User: The target is signal peptidase I from Actinomycetes: MDDNVYVGNAGKDAAVDRGWLLGHFKPDGDPRHSDDLEIKWGVHPRGDRRAQWVRGEERTALQVLVSGRFRVEFPGRSVVLEEQGDYVVWGRGVDHSWVAEEESVVLTVRWPSVPGYAVPQEPAGE

The starting nanobody, numbered sequentially like the target, is: DVQLQESGGGLVQAGGSLRLSCAASGSRISSLDVGWWRQAPGKEREFVARIDHDDGPSLADSVKGRFTISIDSAENTLALQMNRLKPEDTAVYYCFAAAFRGYWGQGTQVTVSS

Co-folded model of the target and the binder:
Amino acid sequence: MDDNVYVGNAGKDAAVDRGWLLGHFKPDGDPRHSDDLEIKWGVHPRGDRRAQWVRGEERTALQVLVSGRFRVEFPGRSVVLEEQGDYVVWGRGVDHSWVAEEESVVLTVRWPSVPGYAVPQEPAGE
Amino acid sequence: DVQLQESGGGLVQAGGSLRLSCAASGSRISSLDVGWWRQAPGKEREFVARIDHDDGPSLADSVKGRFTISIDSAENTLALQMNRLKPEDTAVYYCFAAAFRGYWGQGTQVTVSS
Repeated sequence: MDDNVYVGNAGKDAAVDRGWLLGHFKPDGDPRHSDDLEIKWGVHPRGDRRAQWVRGEERTALQVLVSGRFRVEFPGRSVVLEEQGDYVVWGRGVDHSWVAEEESVVLTVRWPSVPGYAVPQEPAGE
Repeated sequence: DVQLQESGGGLVQAGGSLRLSCAASGSRISSLDVGWWRQAPGKEREFVARIDHDDGPSLADSVKGRFTISIDSAENTLALQMNRLKPEDTAVYYCFAAAFRGYWGQGTQVTVSS
């Protein structure tokens, strides 16, 4: 097919690129290739978490709960996504972490999708 | 369609080491979100380690500095190297992979005697 249309299933496609469905890492010419945003289908068993906070992230992020109970942690607050369609958005530079309080499926959108994009930490030398 | 099989468990003295292995079929393990969980008697299954997409491995605080998680792409296996084992590490250890849905292995018993 070269009609520039891709049809898929996020759960089936998630076995490639560790759940990322769309972004700069898709082949040129694929409708899923984009420098504008990247999208992940995340499947999380109960207790899944990041041991370390994400710091210095330049992307803006959106997480939407497809199913389950998923807690997103920020400095000084946390947000629990607990009903289908609950979502949270955070902007550039917001440190965060997360914990799946129950088995959860989460759709993550981040933008932009450009390699080498990073927010510098405080400069060394004072 | 993904099948996972753990091996490498057993009985070991406190301070000893074990290496767990999880063989995958039906998909390439390097293309999945993967990790290890464990369940001690009378407790809920708890997170041990995962390989994060962007940042390399993540480990629970209770095992940091003692356990190492890795992938062997040639063998299509996920490994957990467990050093300086303590009695509180006694549990059934489970391999997990996220693909179409979550897939679990049958588990392998690790028993650490004092």

Expert: Every structure and effect described here is a computational prediction, with no experimental confirmation.

User: Is the serine 30 to aspartate variant predicted to be the better binder?

Expert: No, it is predicted to be comparable. Ser30, in CDR1, only grazes the target's Arg18. Asp30 makes a backbone hydrogen bond to that arginine, but its charge finds no salt bridge. The starting design remains the parent.

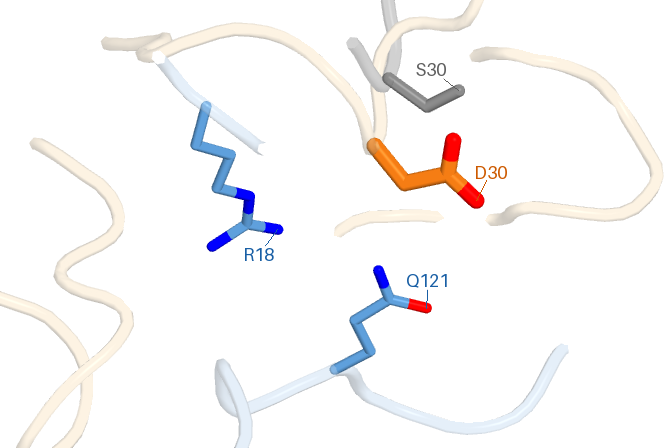
Serine 30 to aspartate near target Arg18 and Gln121, with the old side chain gray, the new one orange and target residues blue. The close-ups each come from a single predicted structure, whose polar contacts are dashed; a bond that most other predictions lack is treated as absent in the text.

User: Is aspartate 52 to glutamate likely to strengthen binding?

Expert: Yes, the predicted gain is large, and this candidate becomes the parent. Asp52, in CDR2, forms a salt bridge with the target's Arg50. Glu52 keeps the bridge and also packs against the arginine, probably because its extra methylene adds reach. The backbone of binder Leu59 gains a hydrogen bond to target Gln52.

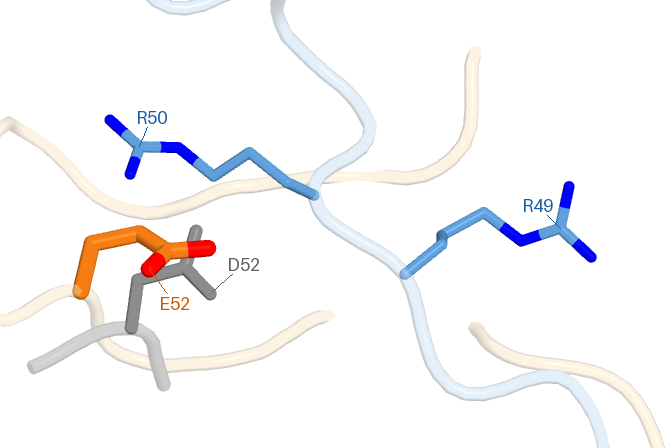
Aspartate 52 to glutamate beside target Arg49 and Arg50.

User: Identify the impact of serine 31 to methionine with histidine 53 to valine.

Expert: Predicted binding strength decreases, so the parent stays. In CDR1, Met31 keeps serine's backbone hydrogen bond with target Arg18. In CDR2, Val53 trades histidine's packing on target Trp20 for contact with Arg18, and binder Glu52 loses its salt bridge. Those losses may explain the drop, though neither mutation is tested alone.

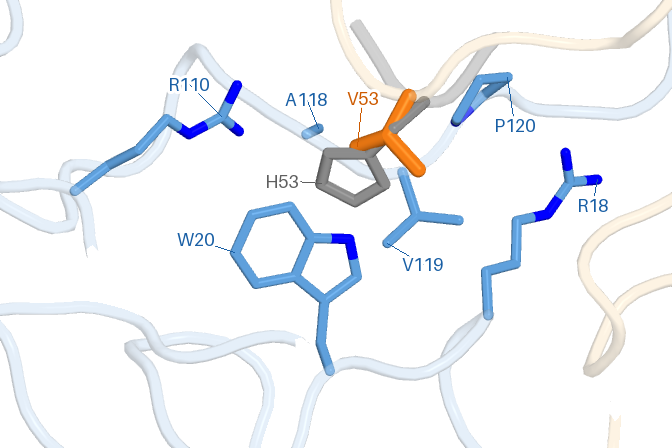
Histidine 53 to valine among target residues including Arg18, Trp20 and Arg110.

User: Tell me what phenylalanine 96 to valine does to affinity.

Expert: It lowers predicted affinity sharply and is not kept. Phe96, in CDR3, rests against the target's Pro45, and with valine there is no reliable bound arrangement. Aromatic rings stack well on proline, and valine is probably too short to replace that contact.

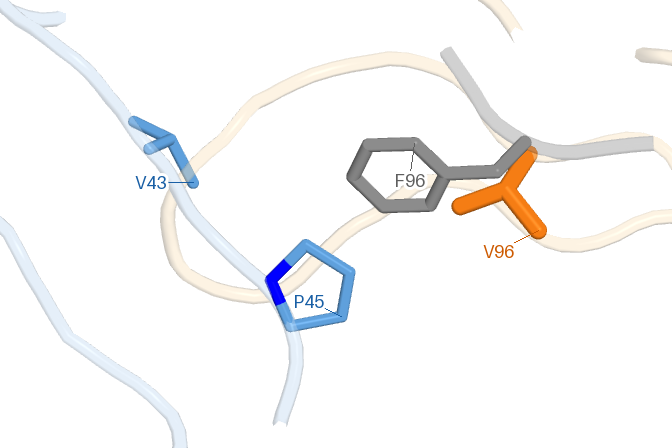
Phenylalanine 96 to valine near target Val43 and Pro45, with the variant laid onto the parent's pose.

User: Is a candidate with aspartate 54 to asparagine and serine 58 to phenylalanine predicted to bind better?

Expert: No, it is predicted to be far worse, and the parent stands. Both sit in CDR2. Asp54 forms salt bridges with target Arg59 and Arg110, despite lying near Glu57, while neutral Asn54 merely brushes His24 and Phe25. Phe58 packs on target Arg50 but gives up serine's hydrogen bond to the Ala51 backbone. Binder Glu52 and Ala98 also lose packing. New backbone hydrogen bonds elsewhere apparently cannot compensate.

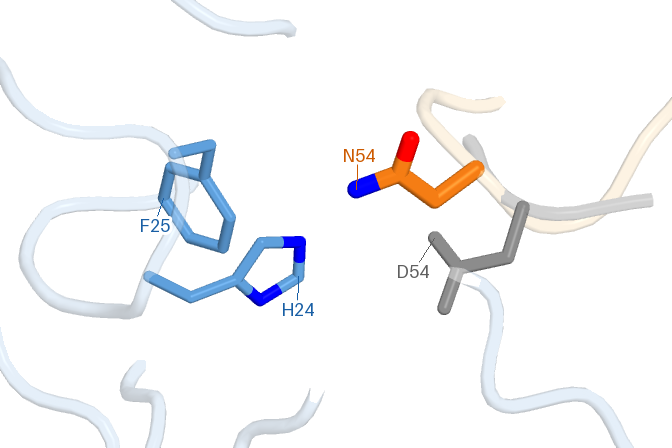
Aspartate 54 to asparagine near target His24 and Phe25, with the old binder laid onto the new pose.

User: Is glutamate 52 to serine with serine 58 to asparagine likely to strengthen binding?

Expert: No, it probably weakens it, so neither is kept. Ser52 is short and uncharged, and loses both the salt bridge and the packing with target Arg50. Asn58 lies against target Ala51 without serine's hydrogen bond. The loss fits the earlier benefit of Glu52, although either mutation could contribute.

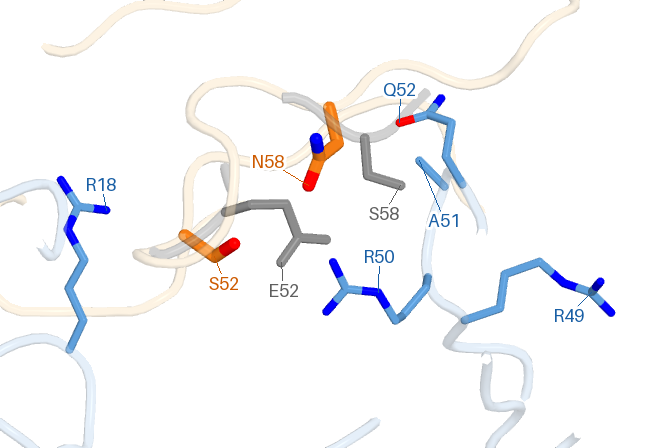
Serine 58 to asparagine and glutamate 52 to serine, with target Arg18 and Arg49 through Gln52.

User: Identify the impact of alanine 99 to valine with phenylalanine 100 to leucine.

Expert: Computed binding strength falls steeply, and the parent is unchanged. In CDR3, Val99 touches target Ala15 as alanine does. Leu100 still meets target Gly11 but loses phenylalanine's backbone hydrogen bond there and its packing on Lys12. Binder Leu59 and Lys64 also let go of target Gln52. Branched side chains may sit awkwardly against this target helix, shifting the binder.

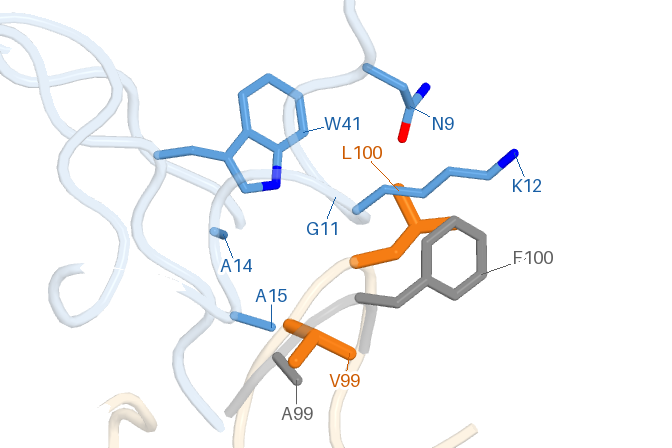
Phenylalanine 100 to leucine and alanine 99 to valine beside target Gly11, Lys12, Ala14 and Ala15.

User: Tell me what serine 58 to aspartate with phenylalanine 100 to alanine does to affinity.

Expert: It raises predicted affinity, and both mutations pass into the new parent. Where Ser58 only hydrogen-bonds to the target's Ala51 backbone, Asp58 bonds to the backbones of Ala51 and Gln52, packs along that loop and forms a salt bridge with Arg50. Binder Asp61 and Lys64 gain hydrogen bonds to Gln52 too.

Ala100 loses the packing on target Lys12 but keeps the backbone bond and packing with Gly11, so the ring appears dispensable here. The contacts point toward Asp58, but the pair shares the credit.

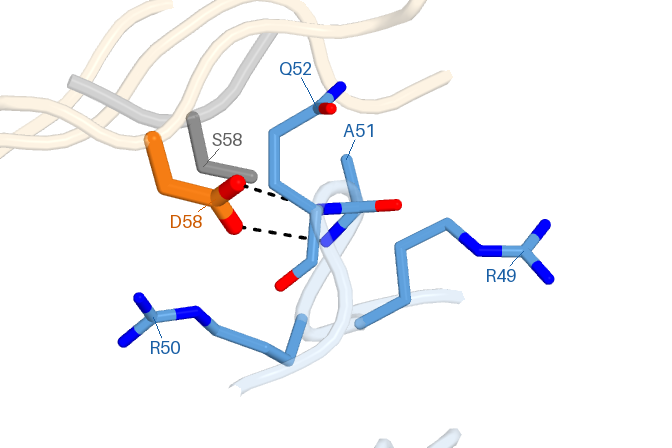
Serine 58 to aspartate beside target Arg49, Arg50, Ala51 and Gln52.

User: Is the alanine 99 to serine variant predicted to be the better binder?

Expert: No, it is predicted to be about equal, and the parent stays. Ser99 sits against target Ala15 just as alanine does. It is similarly small, and its hydroxyl finds no target partner.

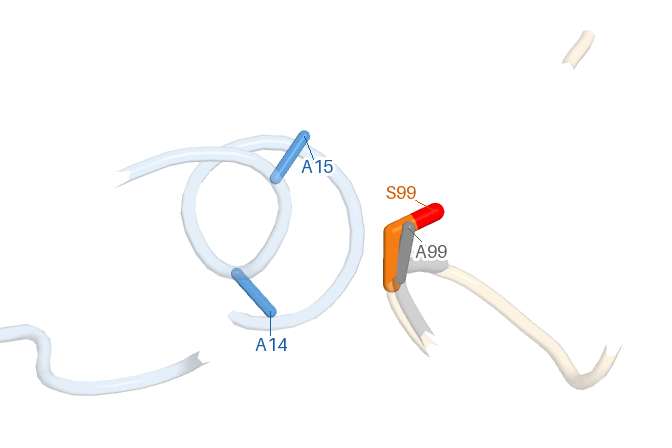
Alanine 99 to serine beside target Ala14 and Ala15.

User: Is aspartate 55 to glutamate likely to strengthen binding?

Expert: No, it is probably neutral, so Asp55 stays. Either acid at this CDR2 position forms a salt bridge with target Arg50. Glutamate adds packing on target Val119, but unlike at position 52, the extra length brings no clear benefit.

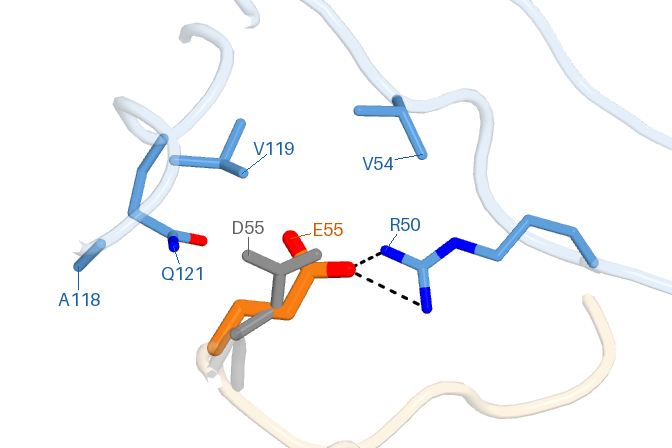
Aspartate 55 to glutamate among target residues including Arg50 and Val119.

User: Identify the impact of serine 27 to leucine with alanine 99 to tryptophan.

Expert: Modelled binding strength decreases greatly, and both are dropped. In CDR1, Ser27 skims target Ala15, while Leu27 makes no consistent contact. Trp99 keeps Ala15 and adds packing on Ala14 and a hydrogen bond to the Lys12 backbone. Yet binder Phe47, Ile51 and Glu52 lose their packing on target Ala51, Arg18 and Arg50, respectively. The bulky ring may win local contacts by displacing the rest of the interface.

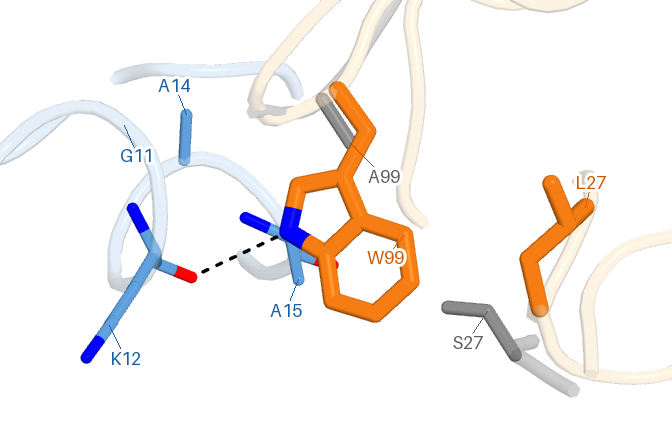
Alanine 99 to tryptophan and serine 27 to leucine, with target Gly11, Lys12, Ala14 and Ala15.

User: Tell me what aspartate 58 to leucine with glycine 102 to tyrosine does to affinity.

Expert: It lowers expected affinity severely, leaving no dependable bound structure, so the parent holds. Leucine's side chain cannot supply Asp58's salt bridge or hydrogen bonds to the target loop from Arg50 to Gln52. Gly102, in CDR3, only brushes target Val43, and tyrosine adds considerable bulk. Either mutation could be responsible.

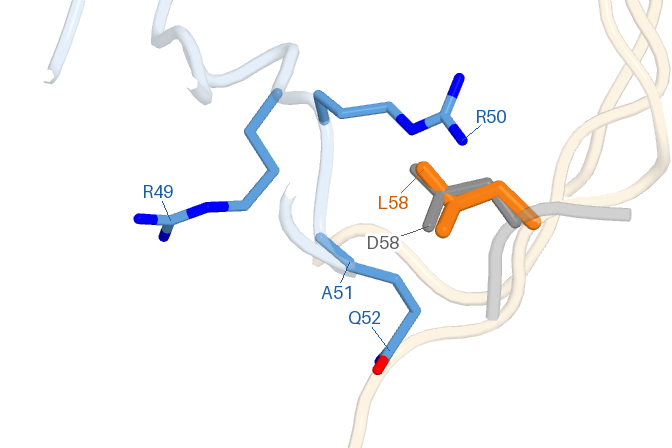
Aspartate 58 to leucine near target Arg49 through Gln52, with the variant laid onto the parent's pose.

User: Is a candidate with serine 31 to lysine and aspartate 54 to valine predicted to bind better?

Expert: No, it is predicted to be worse and is set aside. Lys31 preserves the bond with target Arg18, which runs between backbones. Val54 escapes a nearby like charge, target Glu38, but forfeits the salt bridges to Arg59 and Arg110, and binder Glu52 loses packing. As with Asn54, the missing charge is a plausible cause.

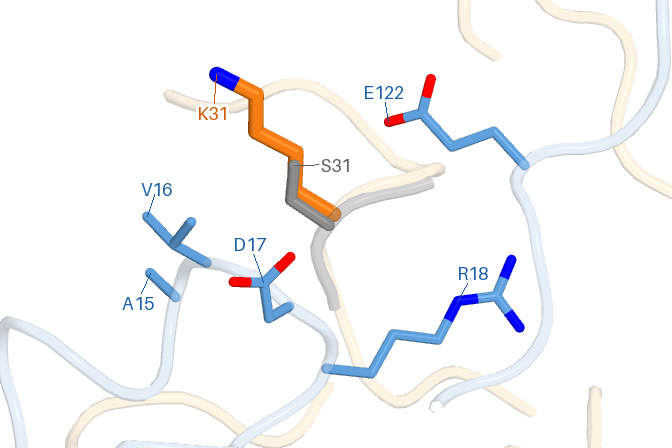
Serine 31 to lysine near target Ala15 through Arg18 and Glu122.

User: Is arginine 50 to glutamine with alanine 98 to serine likely to strengthen binding?

Expert: No, it probably weakens it greatly, with no convincing complex predicted. The binder's own Arg50, in CDR2, forms a salt bridge with target Asp48, hydrogen-bonds to the Arg49 backbone and packs on Trp98. Glutamine lacks its charge and reach. Serine also puts a polar group where CDR3's Ala98 meets target Val43. Neither is kept.

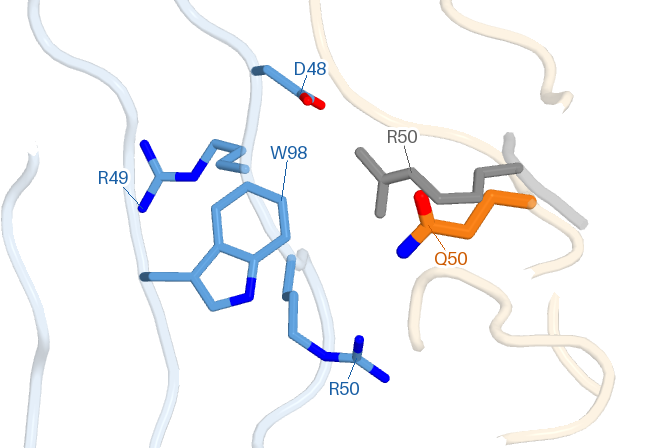
Binder arginine 50 to glutamine near target Asp48, Arg49, Arg50 and Trp98.

User: Identify the impact of arginine 50 to glutamine with glutamate 52 to asparagine.

Expert: Predicted binding strength drops heavily, again without a settled complex, and the parent remains. The pair removes the charges that engage target Asp48 and Arg50. Both candidates carrying Gln50 fare this way, which suggests the binder's arginine matters, though it is never changed alone.

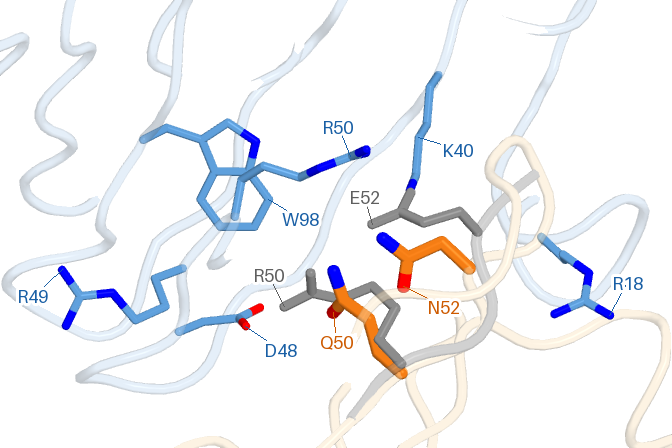
Binder arginine 50 to glutamine and glutamate 52 to asparagine near target Asp48, Arg50 and Trp98, with the variant laid onto the parent's pose.

User: Tell me what alanine 98 to valine does to affinity.

Expert: It leaves predicted affinity about unchanged, so Ala98 stays. Both small nonpolar residues pack on target Val43. Binder Ser31 gains a backbone hydrogen bond with target Asp17 while Ala100 loses its bond with Gly11, and these may cancel.

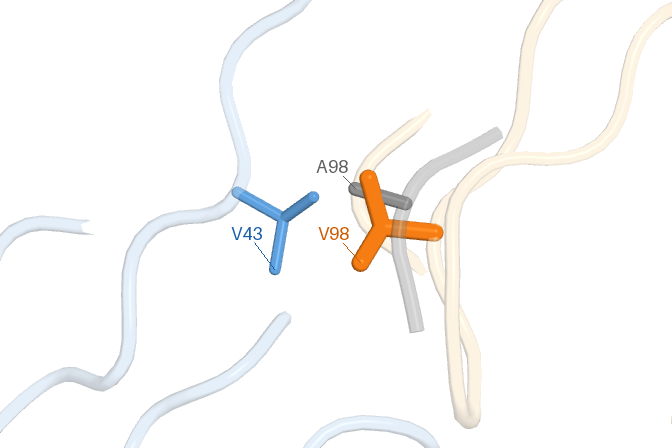
Alanine 98 to valine beside target Val43.

User: Which design is best overall, and what does this target want?

Expert: The best carries aspartate 52 to glutamate, serine 58 to aspartate and phenylalanine 100 to alanine. It has a confidently modelled interface and is predicted to bind far better than the starting design: DVQLQESGGGLVQAGGSLRLSCAASGSRISSLDVGWWRQAPGKEREFVARIEHDDGPDLADSVKGRFTISIDSAENTLALQMNRLKPEDTAVYYCFAAAARGYWGQGTQVTVSS

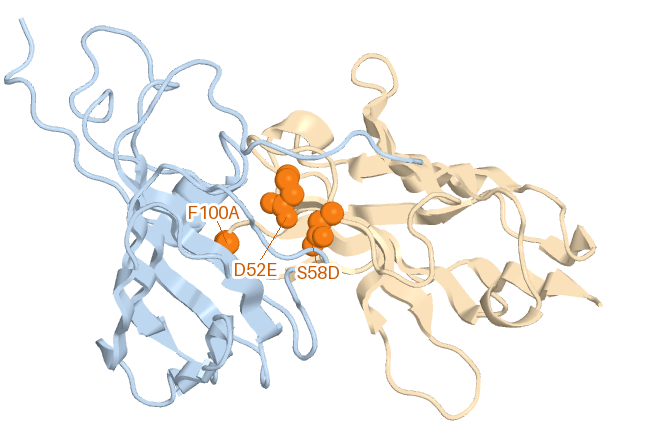
The final complex, with the target pale blue, the binder pale orange and side chains that differ from the start as orange spheres.

The predictions favor a CDR2 that matches the target's charges. Acids at binder positions 52, 55 and 58 gather around target Arg50, with glutamate preferred at 52, either acid at 55, and Asp58 also holding the neighboring backbone. They favor keeping binder Asp54 for target Arg59 and Arg110, binder Arg50 for target Asp48, and probably His53 for target Trp20.

In CDR3, they favor aromatic Phe96 against target Pro45, alanine or valine at 98, and alanine or serine at 99, with alanine sufficient at 100. Binder Asp33 and Glu44 add salt bridges to target Lys40 and Arg46, and Trp37, Phe47 and Trp104 add packing, though none of these is varied.

The predictions argue against shrinking Phe96 and, on evidence from paired mutations, against neutralizing CDR2's charges, placing large hydrophobic residues at 58 or adding bulk at 99.